Scientist: The target is a YlbF family regulator from Eubacteriales: MDIIEKARELGKLIQQEESYIALQKAQADADADMDLQNLIGDFNMKRMSINNEASKKDKDSDKLALLNSQMREDYSKIMSNKNMIAYNEAKDAFDMVANRVLAIVQQSAEGADPETADYSTSSCSGSCSTCGGCG

The starting minibinder is: MRFFRRLFERLSFEDRQVARRFVDYFLDNGGDPDDPPFREFFGLDDGDDSDEALQFFYDLMAYLIY

A model of the two together, with the target as the first chain:
């Protein structure tokens, strides 16, 4: 079996991961959530309004303060949306698996022993919840 | 400001988690451009405007939105 066949087998296994399936569902649910999409659109419109106003020589500080407050409210509503929460949880879980797989491959390509190559050489990885703050 | 952009451009999956904690911290602890925690973090003296720091903050929020 050549290396390309093994890479295809790895790709199939990645798509069988529970976190991959959850991420696909979460992304589709978020895309179809019109309340979420409207909130994101509102956030982005206000962001553009702030950029435009902040670039002016004669800025309206009351307008900037209002837009600032409104954008913070929009962000909080977006991040509290159930489909956004599901997306972020699935994304975090899948990225943990994917980054570990990619790290093993990269370390092997750099000369590490594939039998022992892993995402982290310590008790703490960047996204591992059991390490609780590797960041 | 460029320090923070370079930091996030160079970080991996952990950048998203760090960015999320950063935004959540300022939303909980006074991320208003006039608040001392915001101004101290961005190195803004009393005479400095906060426009560039705010643009970075909102760009970071946009990055965190899927």
């Amino acid at each position: 079996m050549d290396i390309i066949e093994k890479a295809r087998e790895l790709g199939k296994l990645i798509q069988q991961e529970e976190s991959y399936i959850a991420l696909q569902k979460a992304q589709a649910d978020a895309d179809a959530d019109m309340d979420l999409q409207n909130l994101i659109g509102d956030f982005n419109m206000k962001r553009m309004s702030i950029n435009n106003e902040a670039s002016k020589k004669d800025k309206d500080s009351d307008k900037l303060a209002l837009l600032n407050s409104q954008m913070r409210e929009d962000y909080s509503k977006i991040m509290s949306n159930k489909n956004m929460i599901a997306y972020n949880e699935a994304k975090d879980a899948f990225d943990m698996v994917a980054n570990r797989v990619l790290a093993i491959v990269q370390q092997s390509a750099e000369g590490a022993d594939p039998e022992t190559a892993d995402y982290s050489t310590s008790s703490c990885s960047g996204s591992c919840s059991t390490c609780g703050g590797c960041g | 400001m460029r320090f923070f952009r370079r930091l996030f451009e160079r970080l991996s999956f952990e950048d998203r988690q760090v960015a999320r904690r950063f935004v959540d911290y300022f939303l909980d602890n006074g991320g208003d451009p006039d608040d001392p925690p915001f101004r101290e973090f961005f190195g803004l003296d009393d005479g400095d405007d906060s426009d560039e720091a705010l643009q970075f903050f909102y760009d970071l929020m946009a990055y965190l939105i899927y």

Colleague: All structures and binding effects here are computed predictions, not experimental measurements.

Scientist: Say we engineer Y58→L + M61→I into the binder's third helix. Y58 touches target R47, I50 and M71 and hydrogen-bonds to N68; M61 touches target F43 and Y75. Predicted gain, loss, or no real change in binding?

Colleague: Loss. I61 keeps its partners, but L58 gives up target N68 and M71, which may be the cost.

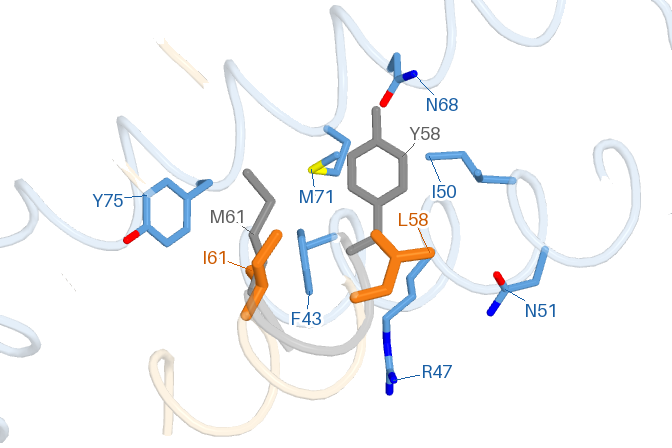
Y58→L + M61→I near target F43, R47, N68 and Y75, with old side chains gray, new ones orange and target residues blue. Throughout, dashed lines are the polar contacts of just the one model drawn; a bond that most other predictions lack is treated as absent in the text.

Scientist: Binder L27 rests against target R72 and Y75, and D59 salt-bridges target R47. Is L27→K + D59→V predicted better, worse, or the same?

Colleague: Worse. Valine cannot form the salt bridge, and K27 retains only target Y75, perhaps repelled by R72.

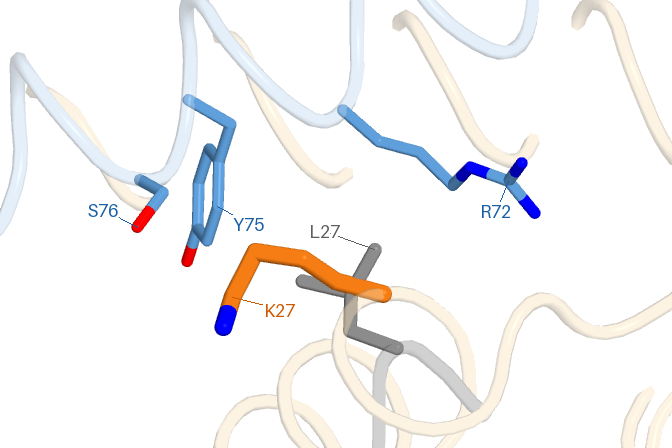
L27→K beside target R72, Y75 and S76.

Scientist: Binder F13 touches target D92 and D95; Y66 touches target A30, M84 and Y87 and hydrogen-bonds to D31 and Q37. Classify F13→W + Y66→W by predicted affinity: enhancing, reducing, or neutral.

Colleague: Affinity-reducing. W13 meets target D95 and M96, while W66 keeps only target A30 and Y87. The lost hydrogen bonds may contribute.

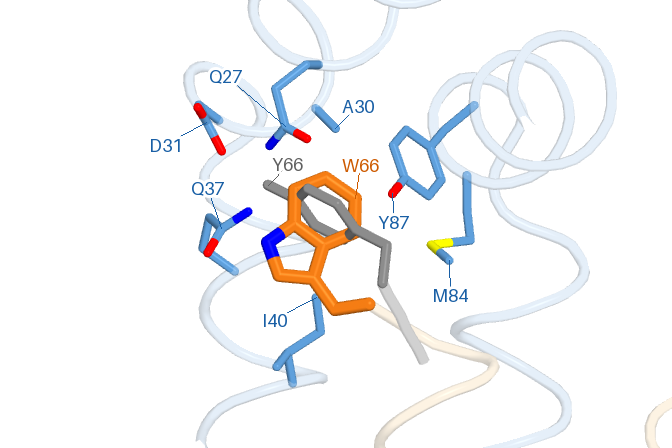
Y66→W among target A30, D31, Q37 and Y87.

Scientist: Say Y58→T + Y66→Q replaces both those tyrosines, at target N68 and Y87. Predicted gain, loss, or neither?

Colleague: A large gain, making this the incumbent. T58 touches target R47 and M71, and Q66 has a backbone hydrogen bond with target Y87. The binder shifts: G30 and G31 gain backbone hydrogen bonds with target R72 and N68 respectively, and L54 reaches target I50. Smaller side chains may permit this reseating, though neither edit can be credited alone.

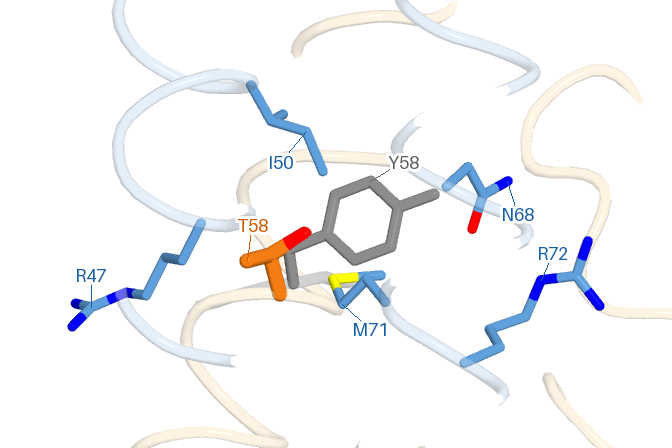
Y58→T near target R47, I50, N68 and M71.

Scientist: Binder R20 and D59 salt-bridge target D92 and R47 respectively. Is R20→K + D59→E predicted better, worse, or the same as the incumbent?

Colleague: Worse. E59 keeps its bridge and adds a hydrogen bond to target N51, but K20 has no stable partner. Lysine may be a poor substitute for arginine's forked tip.

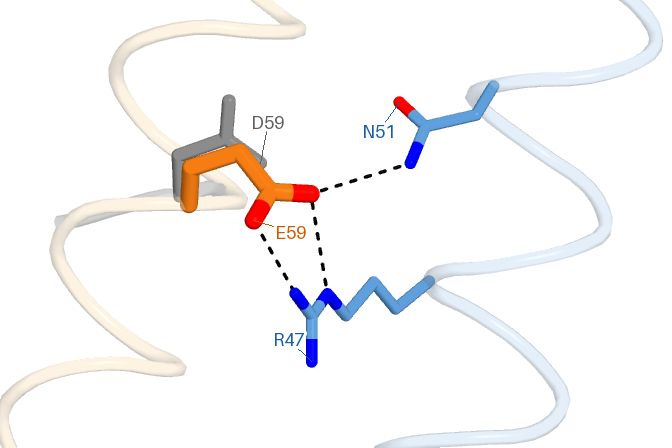
D59→E beside target R47 and N51.

Scientist: Binder Y25 has no lasting target contact; Q55 hydrogen-bonds to target N51 and touches A54. Classify the predicted effect of Y25→W + Q55→I.

Colleague: Affinity-enhancing, so both edits carry forward. W25 remains unengaged, and I55 only grazes target I50, N51 and A54. Binder E14 gains a hydrogen bond to target Y119, while G30 loses its bond to target R72. These contacts do not clearly explain the improvement.

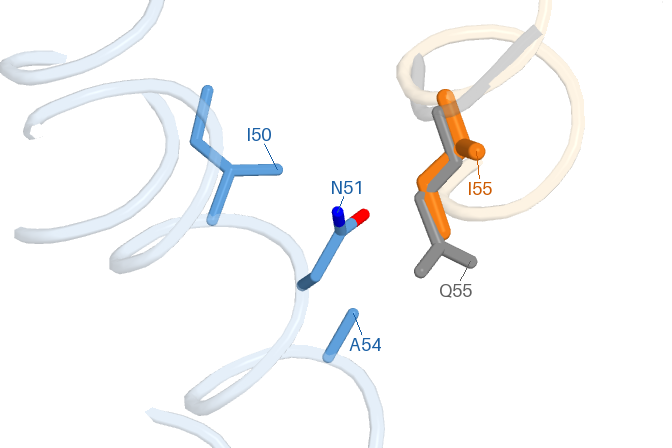
Q55→I near target I50, N51 and A54.

Scientist: Say we introduce D15→S + G30→D. Binder D15 has no regular target partner, and loop residue G30 brushes target R72. Predicted gain, loss, or neither?

Colleague: A large loss. Neither position gains a partner, and binder G31 loses its bond to target N68. The loop may need glycine's flexibility.

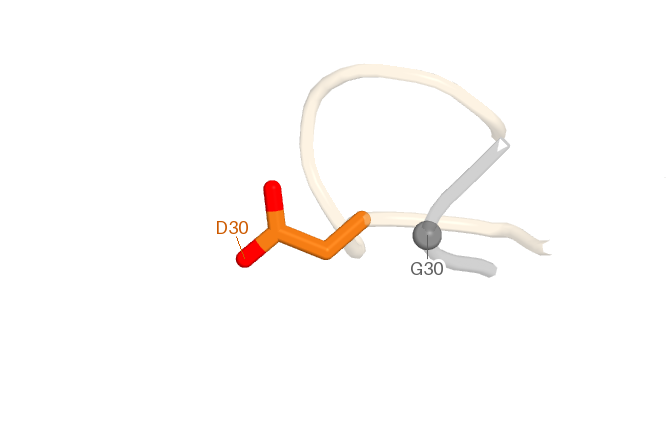
G30→D, with no target residue near enough to show.

Scientist: Binder M1 and D46 lie in loops without persistent target contacts. Is M1→S + D46→P predicted better, worse, or the same?

Colleague: About the same, so the incumbent stays. Both positions remain unengaged, which may explain the tolerance, although binder E14 loses its bond to target Y119.

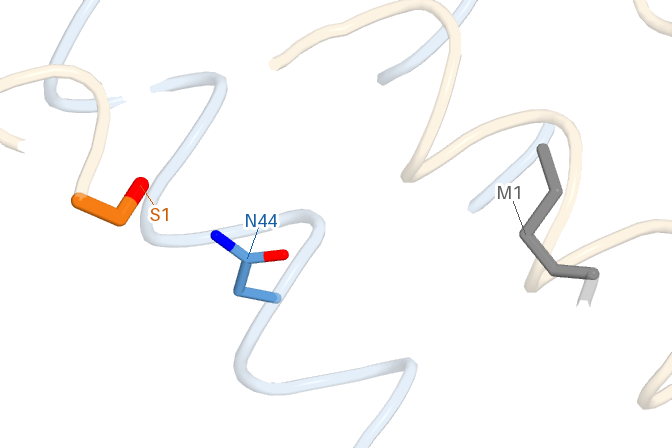
M1→S near target N44, with the old binder overlaid on the new pose.

Scientist: Binder Q17 hydrogen-bonds to target D92, and G30 skims target R72. Classify the predicted effect of Q17→A + G30→D.

Colleague: Affinity-reducing. Alanine cannot make that hydrogen bond, and the binder shifts, again losing G31's bond to target N68. Either edit could be responsible.

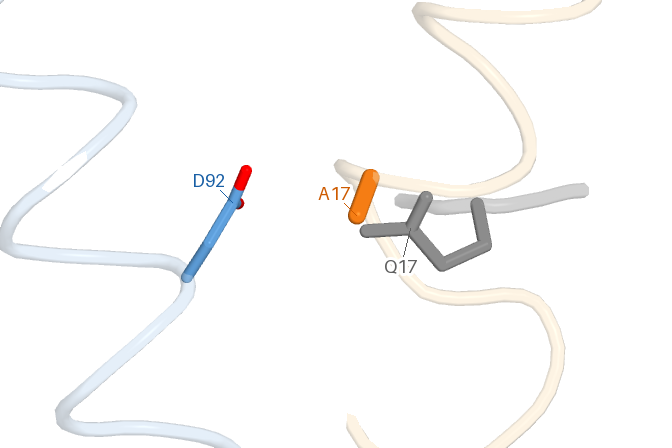
Q17→A beside target D92.

Scientist: Say we make R5→E + A19→I, at first-helix positions lacking stable target contacts. Predicted gain, loss, or neither?

Colleague: Loss. E5 just brushes target R47, and I19 finds no partner. The binder moves and G31 releases target N68, suggesting an indirect effect.

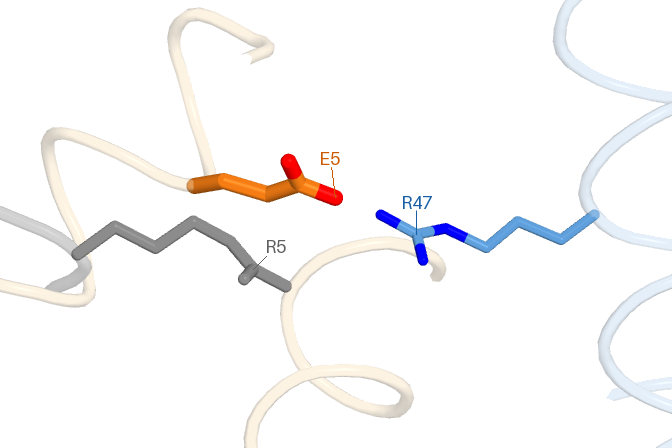
R5→E near target R47, with the old binder overlaid on the new pose.

Scientist: Binder L7 makes no consistent target contact, while T58 touches target M71. Is L7→M + T58→I predicted better, worse, or the same?

Colleague: Worse. M7 stays unengaged and I58 adds target R47 and I50, so contacts alone do not explain it. Position 58 may prefer something small and polar.

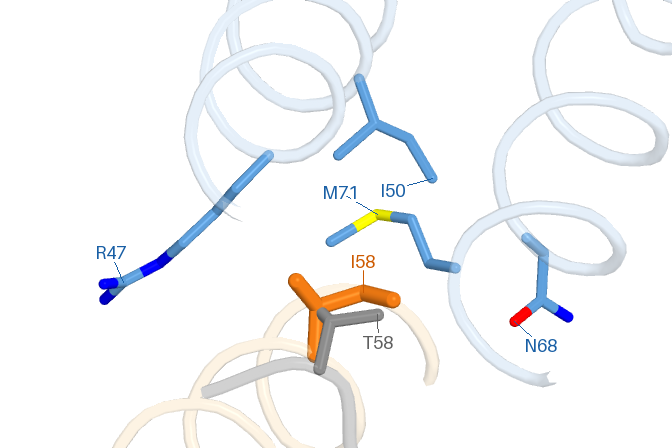
T58→I among target R47, I50, N68 and M71.

Scientist: Binder D32 grazes target N68, and L54 nestles against target I50, L64 and N68. Classify the predicted effect of D32→A + L54→I.

Colleague: Affinity-reducing. A32 disengages, I54 trades target I50 for A65, and the shifted binder loses G31's bond to target N68. Isoleucine's earlier branch may fit less well.

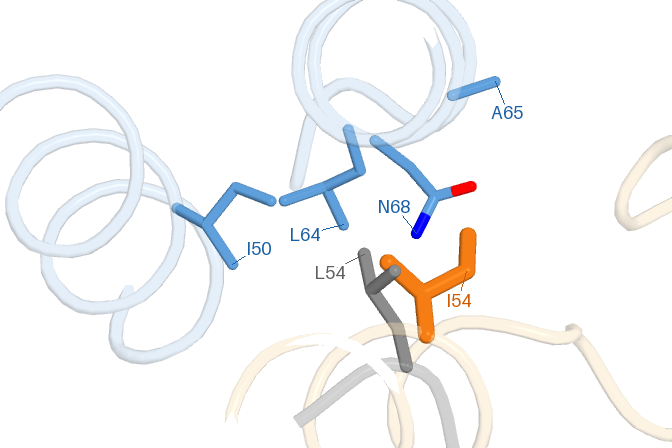
L54→I among target I50, L64, A65 and N68.

Scientist: Say we engineer D59→N + L64→Q. Binder D59 salt-bridges target R47, and the binder's L64 lightly touches target Y75, M79, M84 and N88. Predicted gain, loss, or neither?

Colleague: A large loss. Q64 meets target Y75, N59 keeps just a hydrogen bond to target R47, and binder G31 releases target N68. Losing the charge pair plausibly hurts, as may removing a hydrophobic leucine.

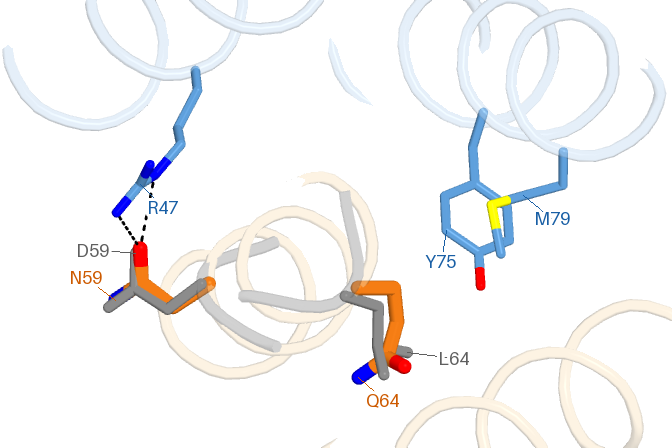
D59→N + L64→Q near target R47, Y75 and M79.

Scientist: Binder R6 has no settled target contact; A62 sits against target R47. Is R6→K + A62→P predicted better, worse, or the same?

Colleague: Far worse. This variant cannot be placed reliably on the target. Proline lacks a backbone amide hydrogen and probably disrupts the third helix.

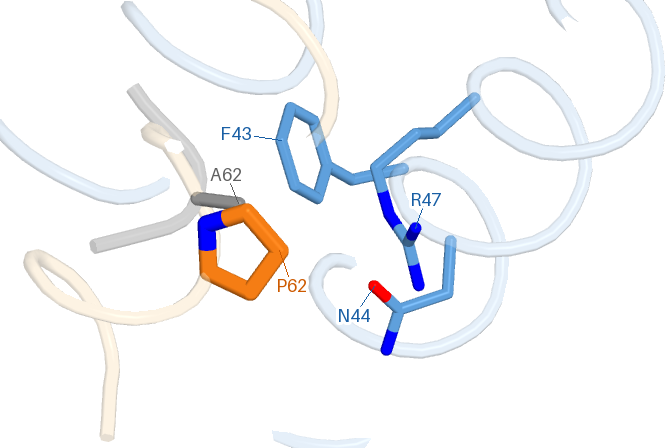
A62→P with target F43, N44 and R47.

Scientist: Binder L7 lacks a target partner, while E14 touches and hydrogen-bonds to target Y119. Classify the predicted effect of L7→F + E14→R.

Colleague: Affinity-reducing. F7 stays unengaged, R14 only skims target T121, and the binder shifts. Arginine presumably cannot replace glutamate as an acceptor for tyrosine's hydroxyl.

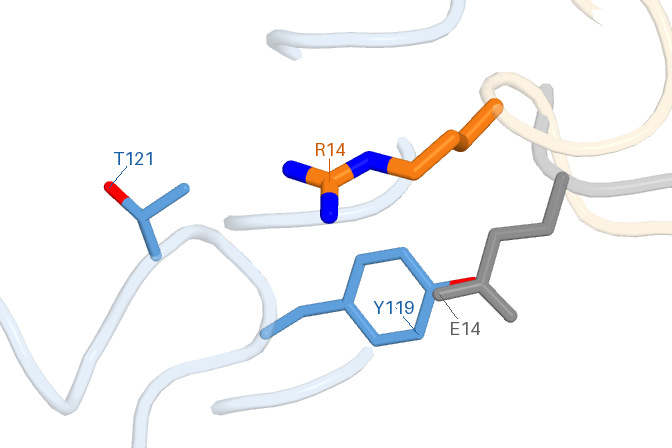
E14→R near target Y119 and T121.

Scientist: Say L7→M + E14→W replaces that same unengaged leucine and the glutamate at target Y119. Predicted gain, loss, or neither?

Colleague: A large loss. Neither new residue holds the target, and the binder shifts. Bulky tryptophan may be unable to reproduce glutamate's polar contact.

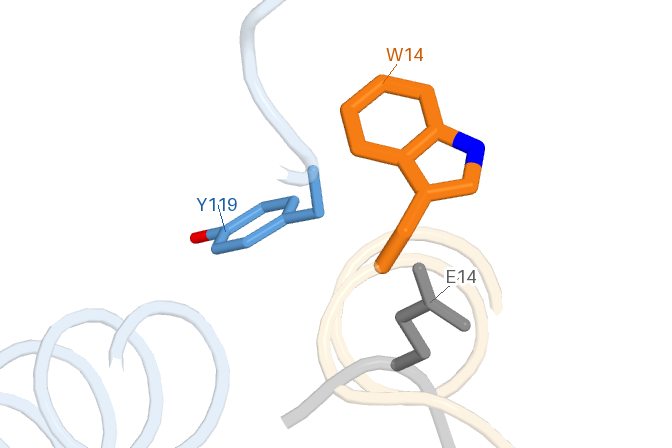
E14→W near target Y119.

Scientist: Which design comes out best overall?

Colleague: The one carrying Y25→W + Q55→I + Y58→T + Y66→Q, predicted to bind far better than the start, with a confidently modelled interface: MRFFRRLFERLSFEDRQVARRFVDWFLDNGGDPDDPPFREFFGLDDGDDSDEALIFFTDLMAYLIQ

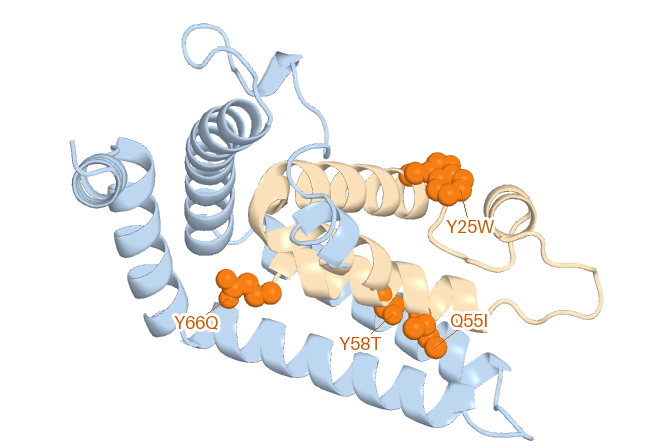
The final complex, with the target pale blue, the binder pale orange and side chains changed from the start as orange spheres.

Scientist: What does this target want from a binder?

Colleague: The predictions favor hydrophobic binder residues V23, L27, M61 and I65 around target Y75, with the last two also covering target F43, and leucine at 54 against target I50 and L64. Binder F13 lies against target D92, D95 and M96.

Around these, they favor complementary polar groups: binder R16, Q17 and R20 at target D92, an acid at 59 for target R47, binder D49 and D51 at target K59, and glutamate at 14 for target Y119. Threonine at 58 paired with glutamine at 66 is preferred to two tyrosines.

They argue against proline at binder position 62, aspartate at 30, neutralizing 59, and disturbing G31's backbone bond to target N68. Since the edits come in pairs, each single-position preference remains an inference.